# Shaping a minibinder for a murein endopeptidase

The starting design is a 77-residue minibinder that lays three helices against penicillin-insensitive murein endopeptidase from Janthinobacterium.

Target: MLEVQPRDKRGFFILPQAPEDAGYYVYGNLHRMPHSGHMAQYAHPSLLSLIFYIEREWQAIDDRKFSIGNISIAEGLAYDKHVSHRKGIEMDLRPLRKDKLQGQSARVSRFDSVYDRSATIKLIQLFLRHPMVTKVFFNDEEIQKTIGAGRVRSLKGHDDHLHIEIREHG

Starting design: MSKEDEEKLRSGFLEEFLDSGPMIRVAKRMKKQGYSDETIEELIKALVEFHKKHYPELEKKLDKLFNKIIDKVIKKR

Backbone model:
Amino acid sequence: MLEVQPRDKRGFFILPQAPEDAGYYVYGNLHRMPHSGHMAQYAHPSLLSLIFYIEREWQAIDDRKFSIGNISIAEGLAYDKHVSHRKGIEMDLRPLRKDKLQGQSARVSRFDSVYDRSATIKLIQLFLRHPMVTKVFFNDEEIQKTIGAGRVRSLKGHDDHLHIEIREHG
Amino acid sequence: MSKEDEEKLRSGFLEEFLDSGPMIRVAKRMKKQGYSDETIEELIKALVEFHKKHYPELEKKLDKLFNKIIDKVIKKR
């Protein structure tokens, strides 16, 4: 069980890890953080609410799990060179694969033959149904045409992961 | 879309999320995985407290749903 400190000082809660019957699996460079030795998956309550809602909806339409990578480490501390992943309202996801490989080894880019564009579109559309989702970055131009370039945008380096951001509470 | 319209949509999402039972599902799953009742309650409380602060018009509904989830998954009344 990965029951470390469940809440940080911001009141953010760690994403429940490796749940057997969840619609998601986790990945990330969590053990490479020298200060944390911890998961980079402390999330704003709004992001957790979204993830839990989407995973149920995803399970109803697909038997693959989607991935959740980095969110933020405890207390919003920076790790590696990821300045933007400190507010707990952003997350990385891998594109969907045609096979069912999951876990740390399940890397995939939009250039790989195993990349499942159709499934990745379904997942992005599911997230975009919710008014909290403000930004999706992923460099697949066909997805951008299909969904709308104002909704899914290019960002350097986003060929092998999606970046999804929700609204800040203000 | 105006800020007012966005806020109304976000509060509607929260109501749907809590009414549709995703949180009950997550809590039951965590219990099966061996998370303590205290940790499960802390998660639900964190979600509810934060959203009550940002959507005070939903306070009564959110308190009711918090109690429903806790009663259904952790405690008997």
């Amino acid at each position: 069980m990965l029951e470390v400190q469940p809440r940080d000082k911001r009141g953010f809660f760690i994403l429940p890890q490796a749940p057997e019957d969840a619609g998601y699996y986790v990945y990330g460079n969590l053990h490479r953080m020298p200060h944390s030795g911890h998961m980079a998956q402390y999330a704003h309550p709004s992001l957790l609410s979204l993830i839990f809602y989407i995973e149920r909806e995803w399970q109803a339409i697909d038997d693959r799990k989607f991935s959740i990578g980095n969110i933020s480490i405890a207390e919003g501390l920076a790790y590696d060179k990821h300045v933007s992943h400190r507010k707990g309202i952003e997350m990385d996801l891998r594109p969907l694969r045609k096979d069912k490989l999951q876990g740390q080894s399940a890397r995939v880019s939009r250039f790989d033959s195993v990349y499942d564009r159709s499934a990745t579109i379904k997942l992005i559309q599911l997230f975009l149904r919710h008014p909290m989702v403000t930004k999706v970055f992923f460099n697949d131009e066909e997805i951008q045409k299909t969904i709308g370039a104002g909704r899914v945008r290019s960002l350097k380096g986003h060929d092998d992961h999606l970046h999804i951001e929700i609204r800040e509470h203000g | 879309m105006s800020k007012e319209d966005e806020e109304k949509l976000r509060s509607g999402f929260l109501e749907e999320f809590l009414d549709s039972g995703p949180m009950i599902r997550v809590a039951k799953r965590m219990k099966k995985q061996g998370y303590s009742d205290e940790t499960i309650e802390e998660l639900i409380k964190a979600l509810v407290e934060f959203h009550k602060k940002h959507y005070p018009e939903l306070e009564k509904k959110l308190d009711k749903l918090f109690n429903k989830i806790i009663d259904k998954v952790i405690k008997k009344r």

The binder's first helix lies across target S49, Y53 and H130. Its second covers target F52 and reaches toward P19 and E55, while its third meets target F13, P45 and H169.

All structures and changes in binding come from a predictive model, not from experiments. Each design edits the parent, the best binder so far.

## 1. L47Y and H54K

What do tyrosine at 47 and lysine at 54 do? By the model, this design is much less likely to bind. Binder L47 rests against target P45 and L48, where tyrosine may be too bulky, but the model finds no reliable placement from which to judge either edit.

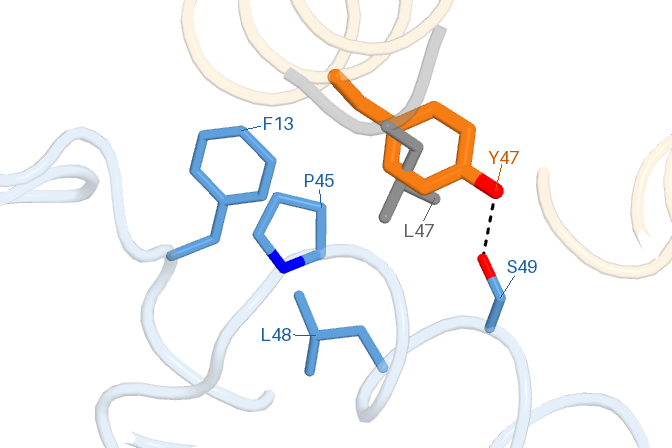
L47Y beside target F13, P45, L48 and S49, with the old side chain gray, the new one orange and target residues blue. Only one of the repeated predictions is pictured each time, with dashes for its possible hydrogen bonds; the description keeps to bonds found in a majority of the models.

## 2. L47I and H54E

How do isoleucine and glutamate fare at these positions? The model rates binding more likely, and this design becomes the parent. Binder I47 keeps target P45 and trades L48 for F52, perhaps fitting this nonpolar patch better. Binder 54 leaves target H169 and just grazes R167. Either edit could be responsible.

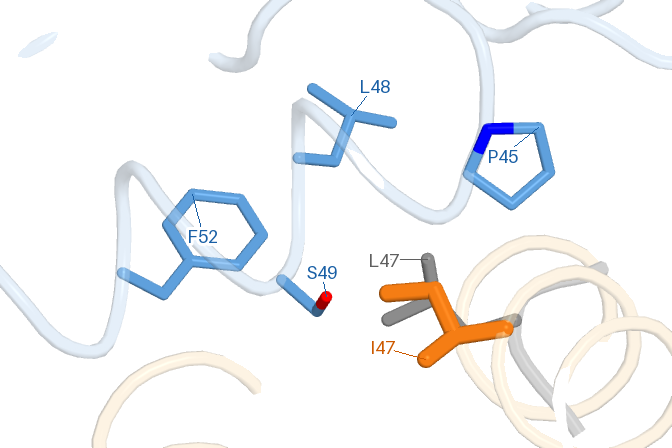
L47I with target P45, L48, S49 and F52.

## 3. F17D and E54R

What follows from aspartate at 17 and arginine at 54? Binding is about as likely by the model, so the parent stays. Binder 17 gives up target S49 and Y53 for a hydrogen bond to H130, while binder R54 makes no lasting contact. A new salt bridge from binder D19 to target R56 may offset the lost packing.

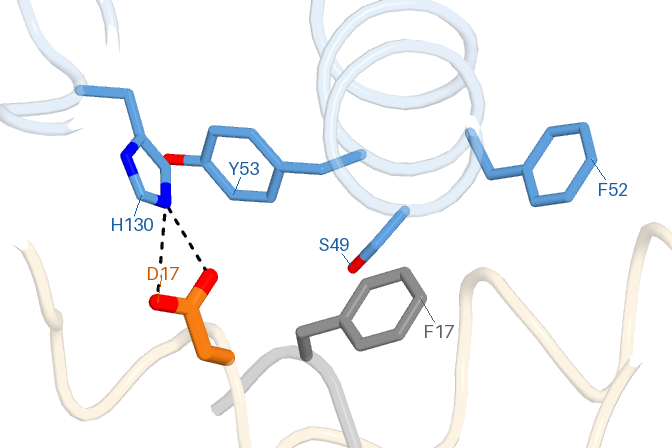
F17D with target S49, F52, Y53 and H130.

## 4. S20Q, T39I and F50K

How does this trio compare? Its predicted chance of binding falls sharply. Binder 20 loses its hydrogen bond to target R56, and binder 39 shifts from target P6 to F13. Binder K50 keeps target H44 and P45 but loses S46 and H169, possibly missing phenylalanine's broad face.

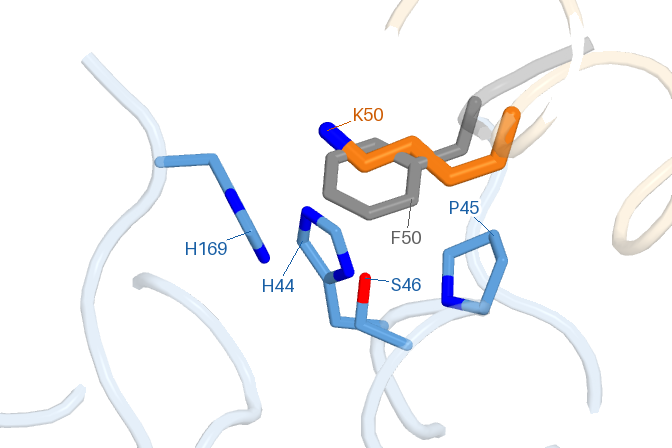
F50K with target H44, P45, S46 and H169.

## 5. P22I and A46G

What happens with isoleucine at 22 and glycine at 46? The model finds this pair more likely to bind, making it the parent. Binder P22 meets only target R56, whereas I22 also reaches F52 and Y53. Covering those rings plausibly helps, though binder G46, which only brushes target R7 and P45, may contribute.

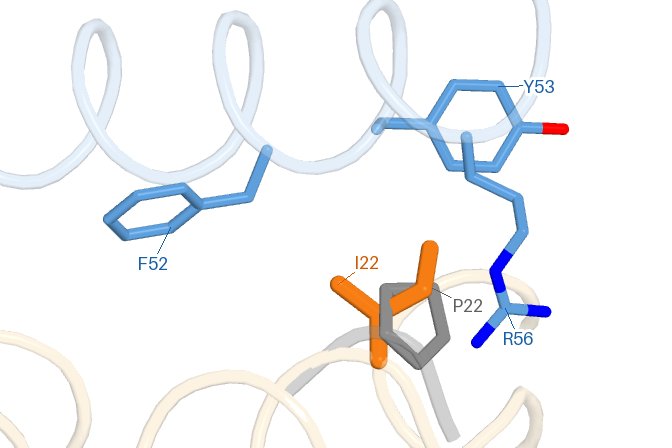
P22I with target F52, Y53 and R56.

## 6. G21E, I47V and E54R

Where do these edits leave the design? It is less likely to bind, by the model. Binder 21 loses a faint contact with target R56, and binder R54 settles against target H169. The shorter binder V47 no longer reaches target L48 or F52, which may leave that patch underfilled.

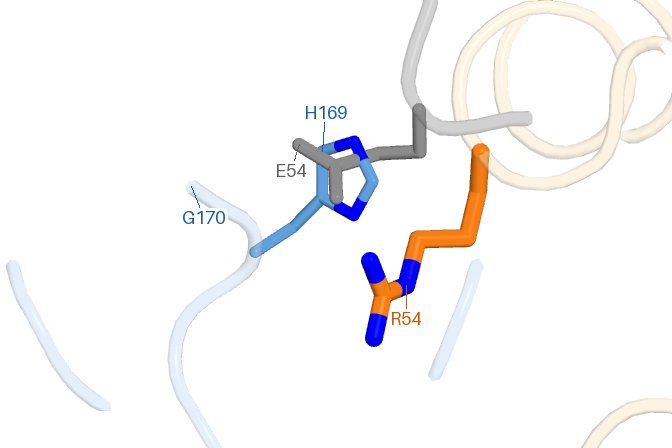
E54R with target H169 and G170.

## 7. I22M and Q33V

What do methionine at 22 and valine at 33 bring? The model makes binding far less likely. Binder M22 touches the same target residues as isoleucine, but V33 cannot form glutamine's hydrogen bond to the target Q17 backbone. Hydrogen bonds to target Y53 and S49 also vanish, so the cost may be shared.

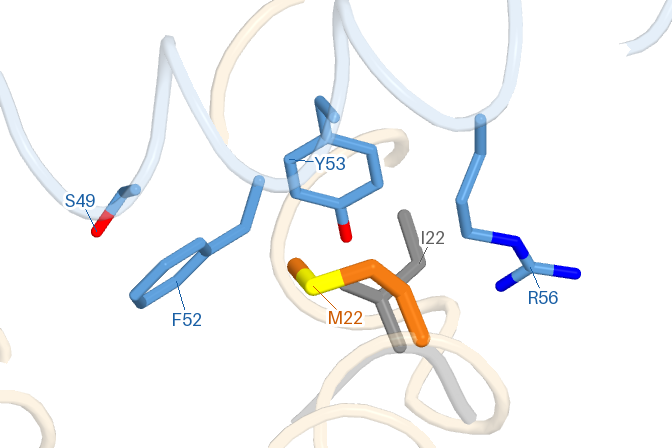
I22M with target S49, F52, Y53 and R56.

## 8. L43A and E54A

How do two alanines fare? Binding becomes much less likely in the model. Binder A43 still meets target F13, and A54 rests on target H169. However, binder T39 loses target F13, and binder Y35 loses its bond to the target Q17 backbone. Shrinking leucine may loosen this corner.

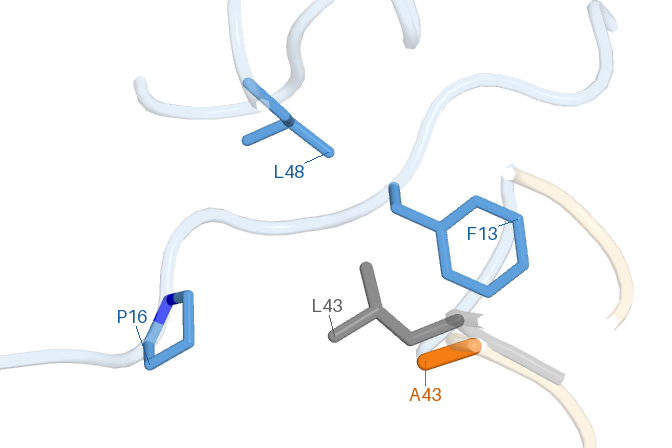
L43A with target F13, P16 and L48.

## 9. R25V, Y35E and H51F

What is the effect of this set? The design is predicted to be less likely to bind. Binder 25 loses a marginal touch on target R56, and binder F51 cannot hydrogen-bond to target S49 as histidine does. Binder 35 loses both target P16 and the Q17 backbone, perhaps because glutamate lacks tyrosine's ring and reach.

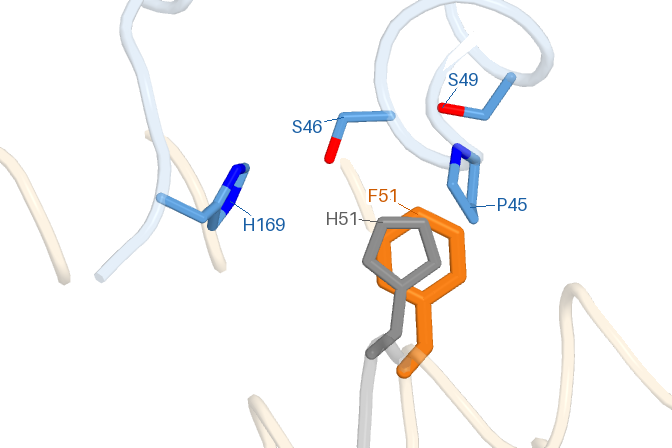
H51F with target P45, S46, S49 and H169.

## 10. F17M and Y35Q

How do methionine at 17 and glutamine at 35 compare? The model judges binding less likely. Binder M17 preserves contact with target S49 and Y53, while Q35 lets go of target P16 and Q17. Two replacements now lose these contacts, suggesting that tyrosine suits this loop position.

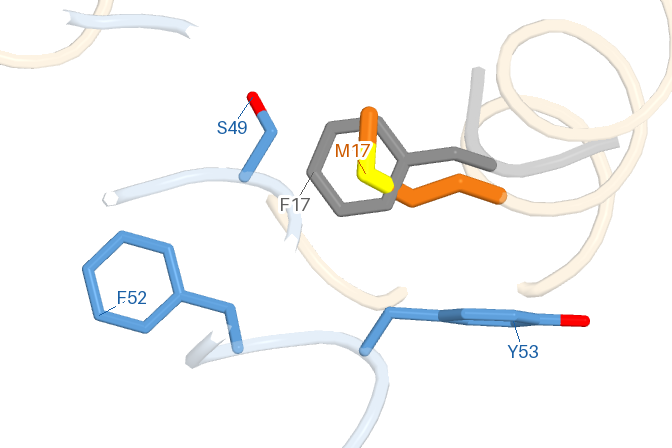
F17M with target S49, F52 and Y53.

## 11. E6S, R29P and L43I

What comes of these three together? By the model, binding is far less likely, and the binder has no dependable placement. Proline cannot reproduce binder R29's salt bridge to target E55 and may disrupt the second helix. The roles of the other edits, near target R167 and F13, remain unclear.

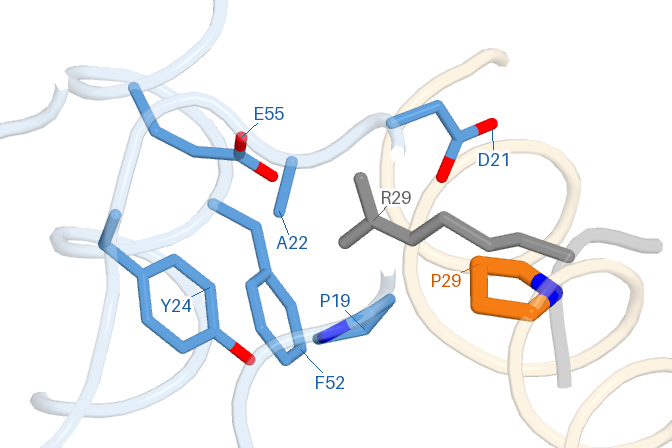
R29P with target P19, D21, A22, Y24, F52 and E55.

## 12. R25K, F50W and H51N

What changes with lysine, tryptophan and asparagine here? The predicted likelihood of binding holds about level, and the parent is retained. Binder W50 keeps target H44 and P45, exchanging H169 for a hydrogen bond to S46. Binder K25 and N51 make no steady contacts, suggesting that the bond from binder H51 to target S49 is dispensable here.

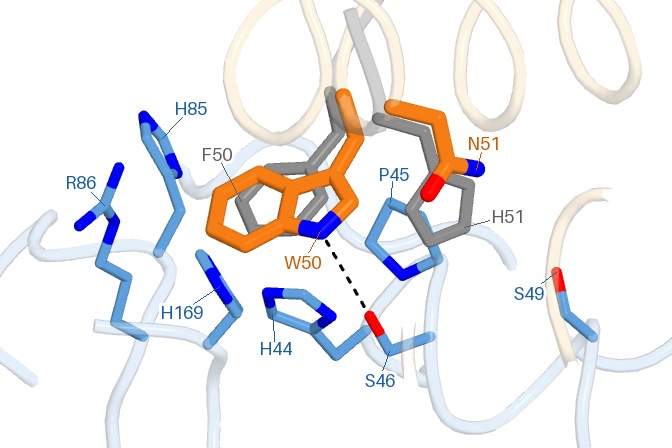
F50W and H51N with target H44, P45, S46, S49 and H169.

## 13. R25K, R29W and F50H

What if R25K comes with these partners? The model considers this design much less likely to bind. Binder W29 spreads over target P19, A22 and Y24, and binder K25 takes over the salt bridge to target E55. Binder H50 contacts the same residues as tryptophan in design 12. The contacts offer no clear explanation for the drop.

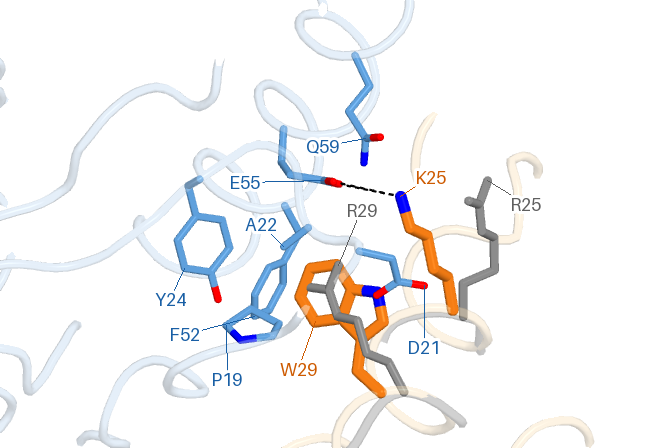
R29W and R25K with target P19, D21, A22, Y24, E55 and Q59.

## 14. M23W and R25E

How do tryptophan at 23 and glutamate at 25 behave? The modelled chance of binding drops steeply. Binder 23 moves from target F52 to S49, and binder I22 loses target Y53, as though the large ring crowds its neighbors. Binder E25, like arginine, only skims target R56.

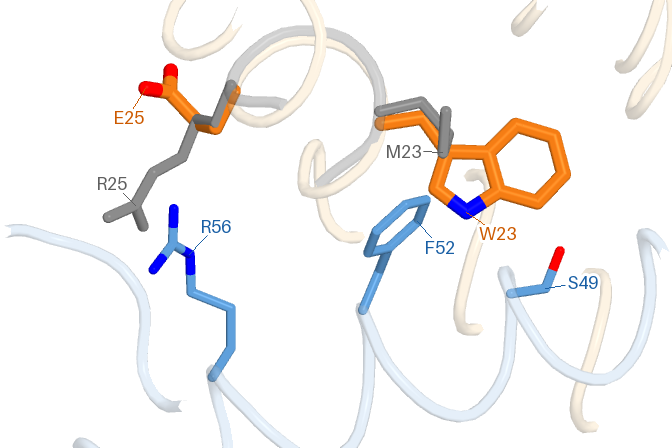
R25E and M23W with target S49, F52 and R56.

## 15. F17W and L43E

What results from tryptophan at 17 and glutamate at 43? Binding is far less likely, according to the model. Both keep their contacts and add hydrogen bonds to the target backbone, at S49 and I14 respectively. Yet binder E43 places a charge against target F13, and shedding its water may cost more than those bonds return.

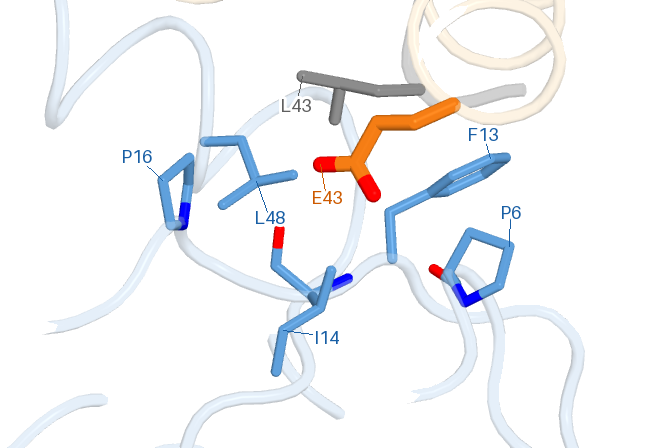
L43E with target P6, F13, I14, P16 and L48.

## 16. E6Y, F13P and S20G

How does the design respond to these edits around the first helix? It is more likely to bind, by the model, and becomes the parent. Binder P13 keeps phenylalanine's contacts with target Y53, H130 and P131, while binder Y6 and G20 lose faint ones with target R167 and R56. Binder L9 gains target M132, and binder R10 no longer sits near the like-charged target R167. The helix may seat better, but no edit can be credited alone.

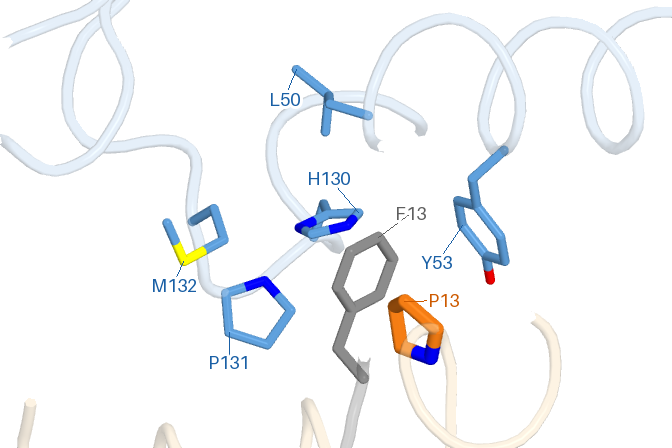
F13P with target L50, Y53, H130, P131 and M132.

## 17. R10F and T39D

What do phenylalanine at 10 and aspartate at 39 do? The model rates binding much less likely. Binder F10 gains only a glancing contact with target M132. Binder D39 keeps target P6 but loses threonine's hydrogen bond to E3, plausibly because the two acids repel.

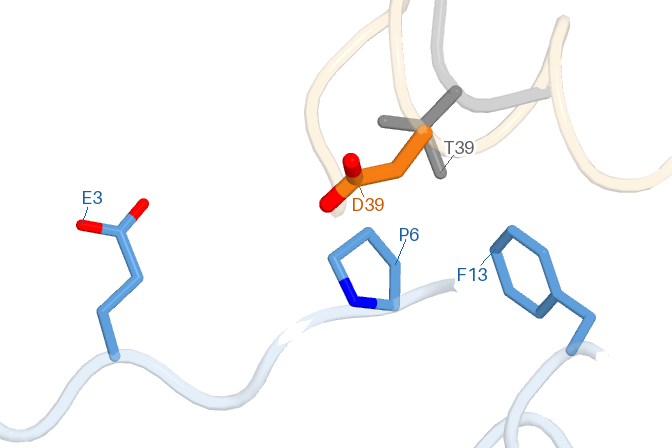
T39D with target E3, P6 and F13.

## 18. R29H and L43F

How do histidine at 29 and phenylalanine at 43 fare? This design is less likely to bind in the model. Binder H29 exchanges the salt bridge with target E55 for a hydrogen bond to D21. Binder F43 extends beyond target F13 to P16, L48 and F52, but binder Y35 loses the target Q17 backbone. The larger ring may displace its neighbors.

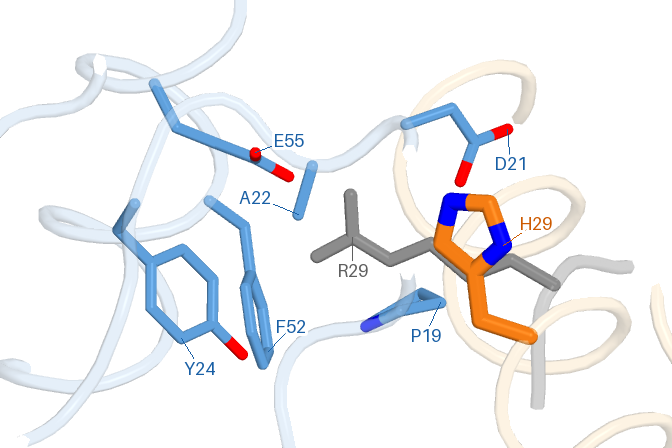
R29H with target P19, D21, A22, Y24, F52 and E55.

## What this target wants

Design 16 is the best overall, carrying L47I, H54E, P22I, A46G, E6Y, F13P and S20G. The model places it confidently and finds it far more likely to bind than the starting design.

Final design: MSKEDYEKLRSGPLEEFLDGGIMIRVAKRMKKQGYSDETIEELIKGIVEFHKKEYPELEKKLDKLFNKIIDKVIKKR

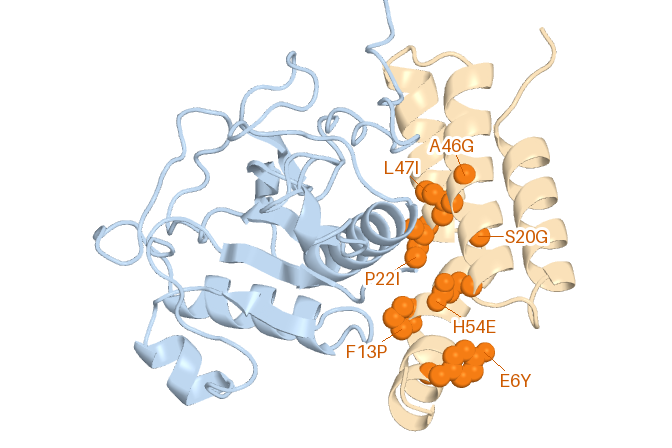
The final complex, with the target pale blue, the binder pale orange and side chains that differ from the start as orange spheres.

Because edits come in groups, preferences at single positions are inferences. The predictions favor medium-sized nonpolar side chains at the center: binder I22, M23, V26 and I47 around target F52, and binder L43 against target F13. They favor a large aromatic at binder 50, over target H44 and P45, and accept proline at binder 13, beside target Y53 and P131.

At the rim, they favor arginine at binder 29 for target E55, glutamine at 33 and tyrosine at 35 for the target Q17 backbone, and threonine at 39 for target E3. Binder 17, 25, 51 and 54 appear more tolerant.

The predictions argue against acids at binder 39 or 43, bulky rings at 23 or 47, alanine at 43, lysine at 50 and proline at 29. Extra contacts alone do not make predicted binding more likely.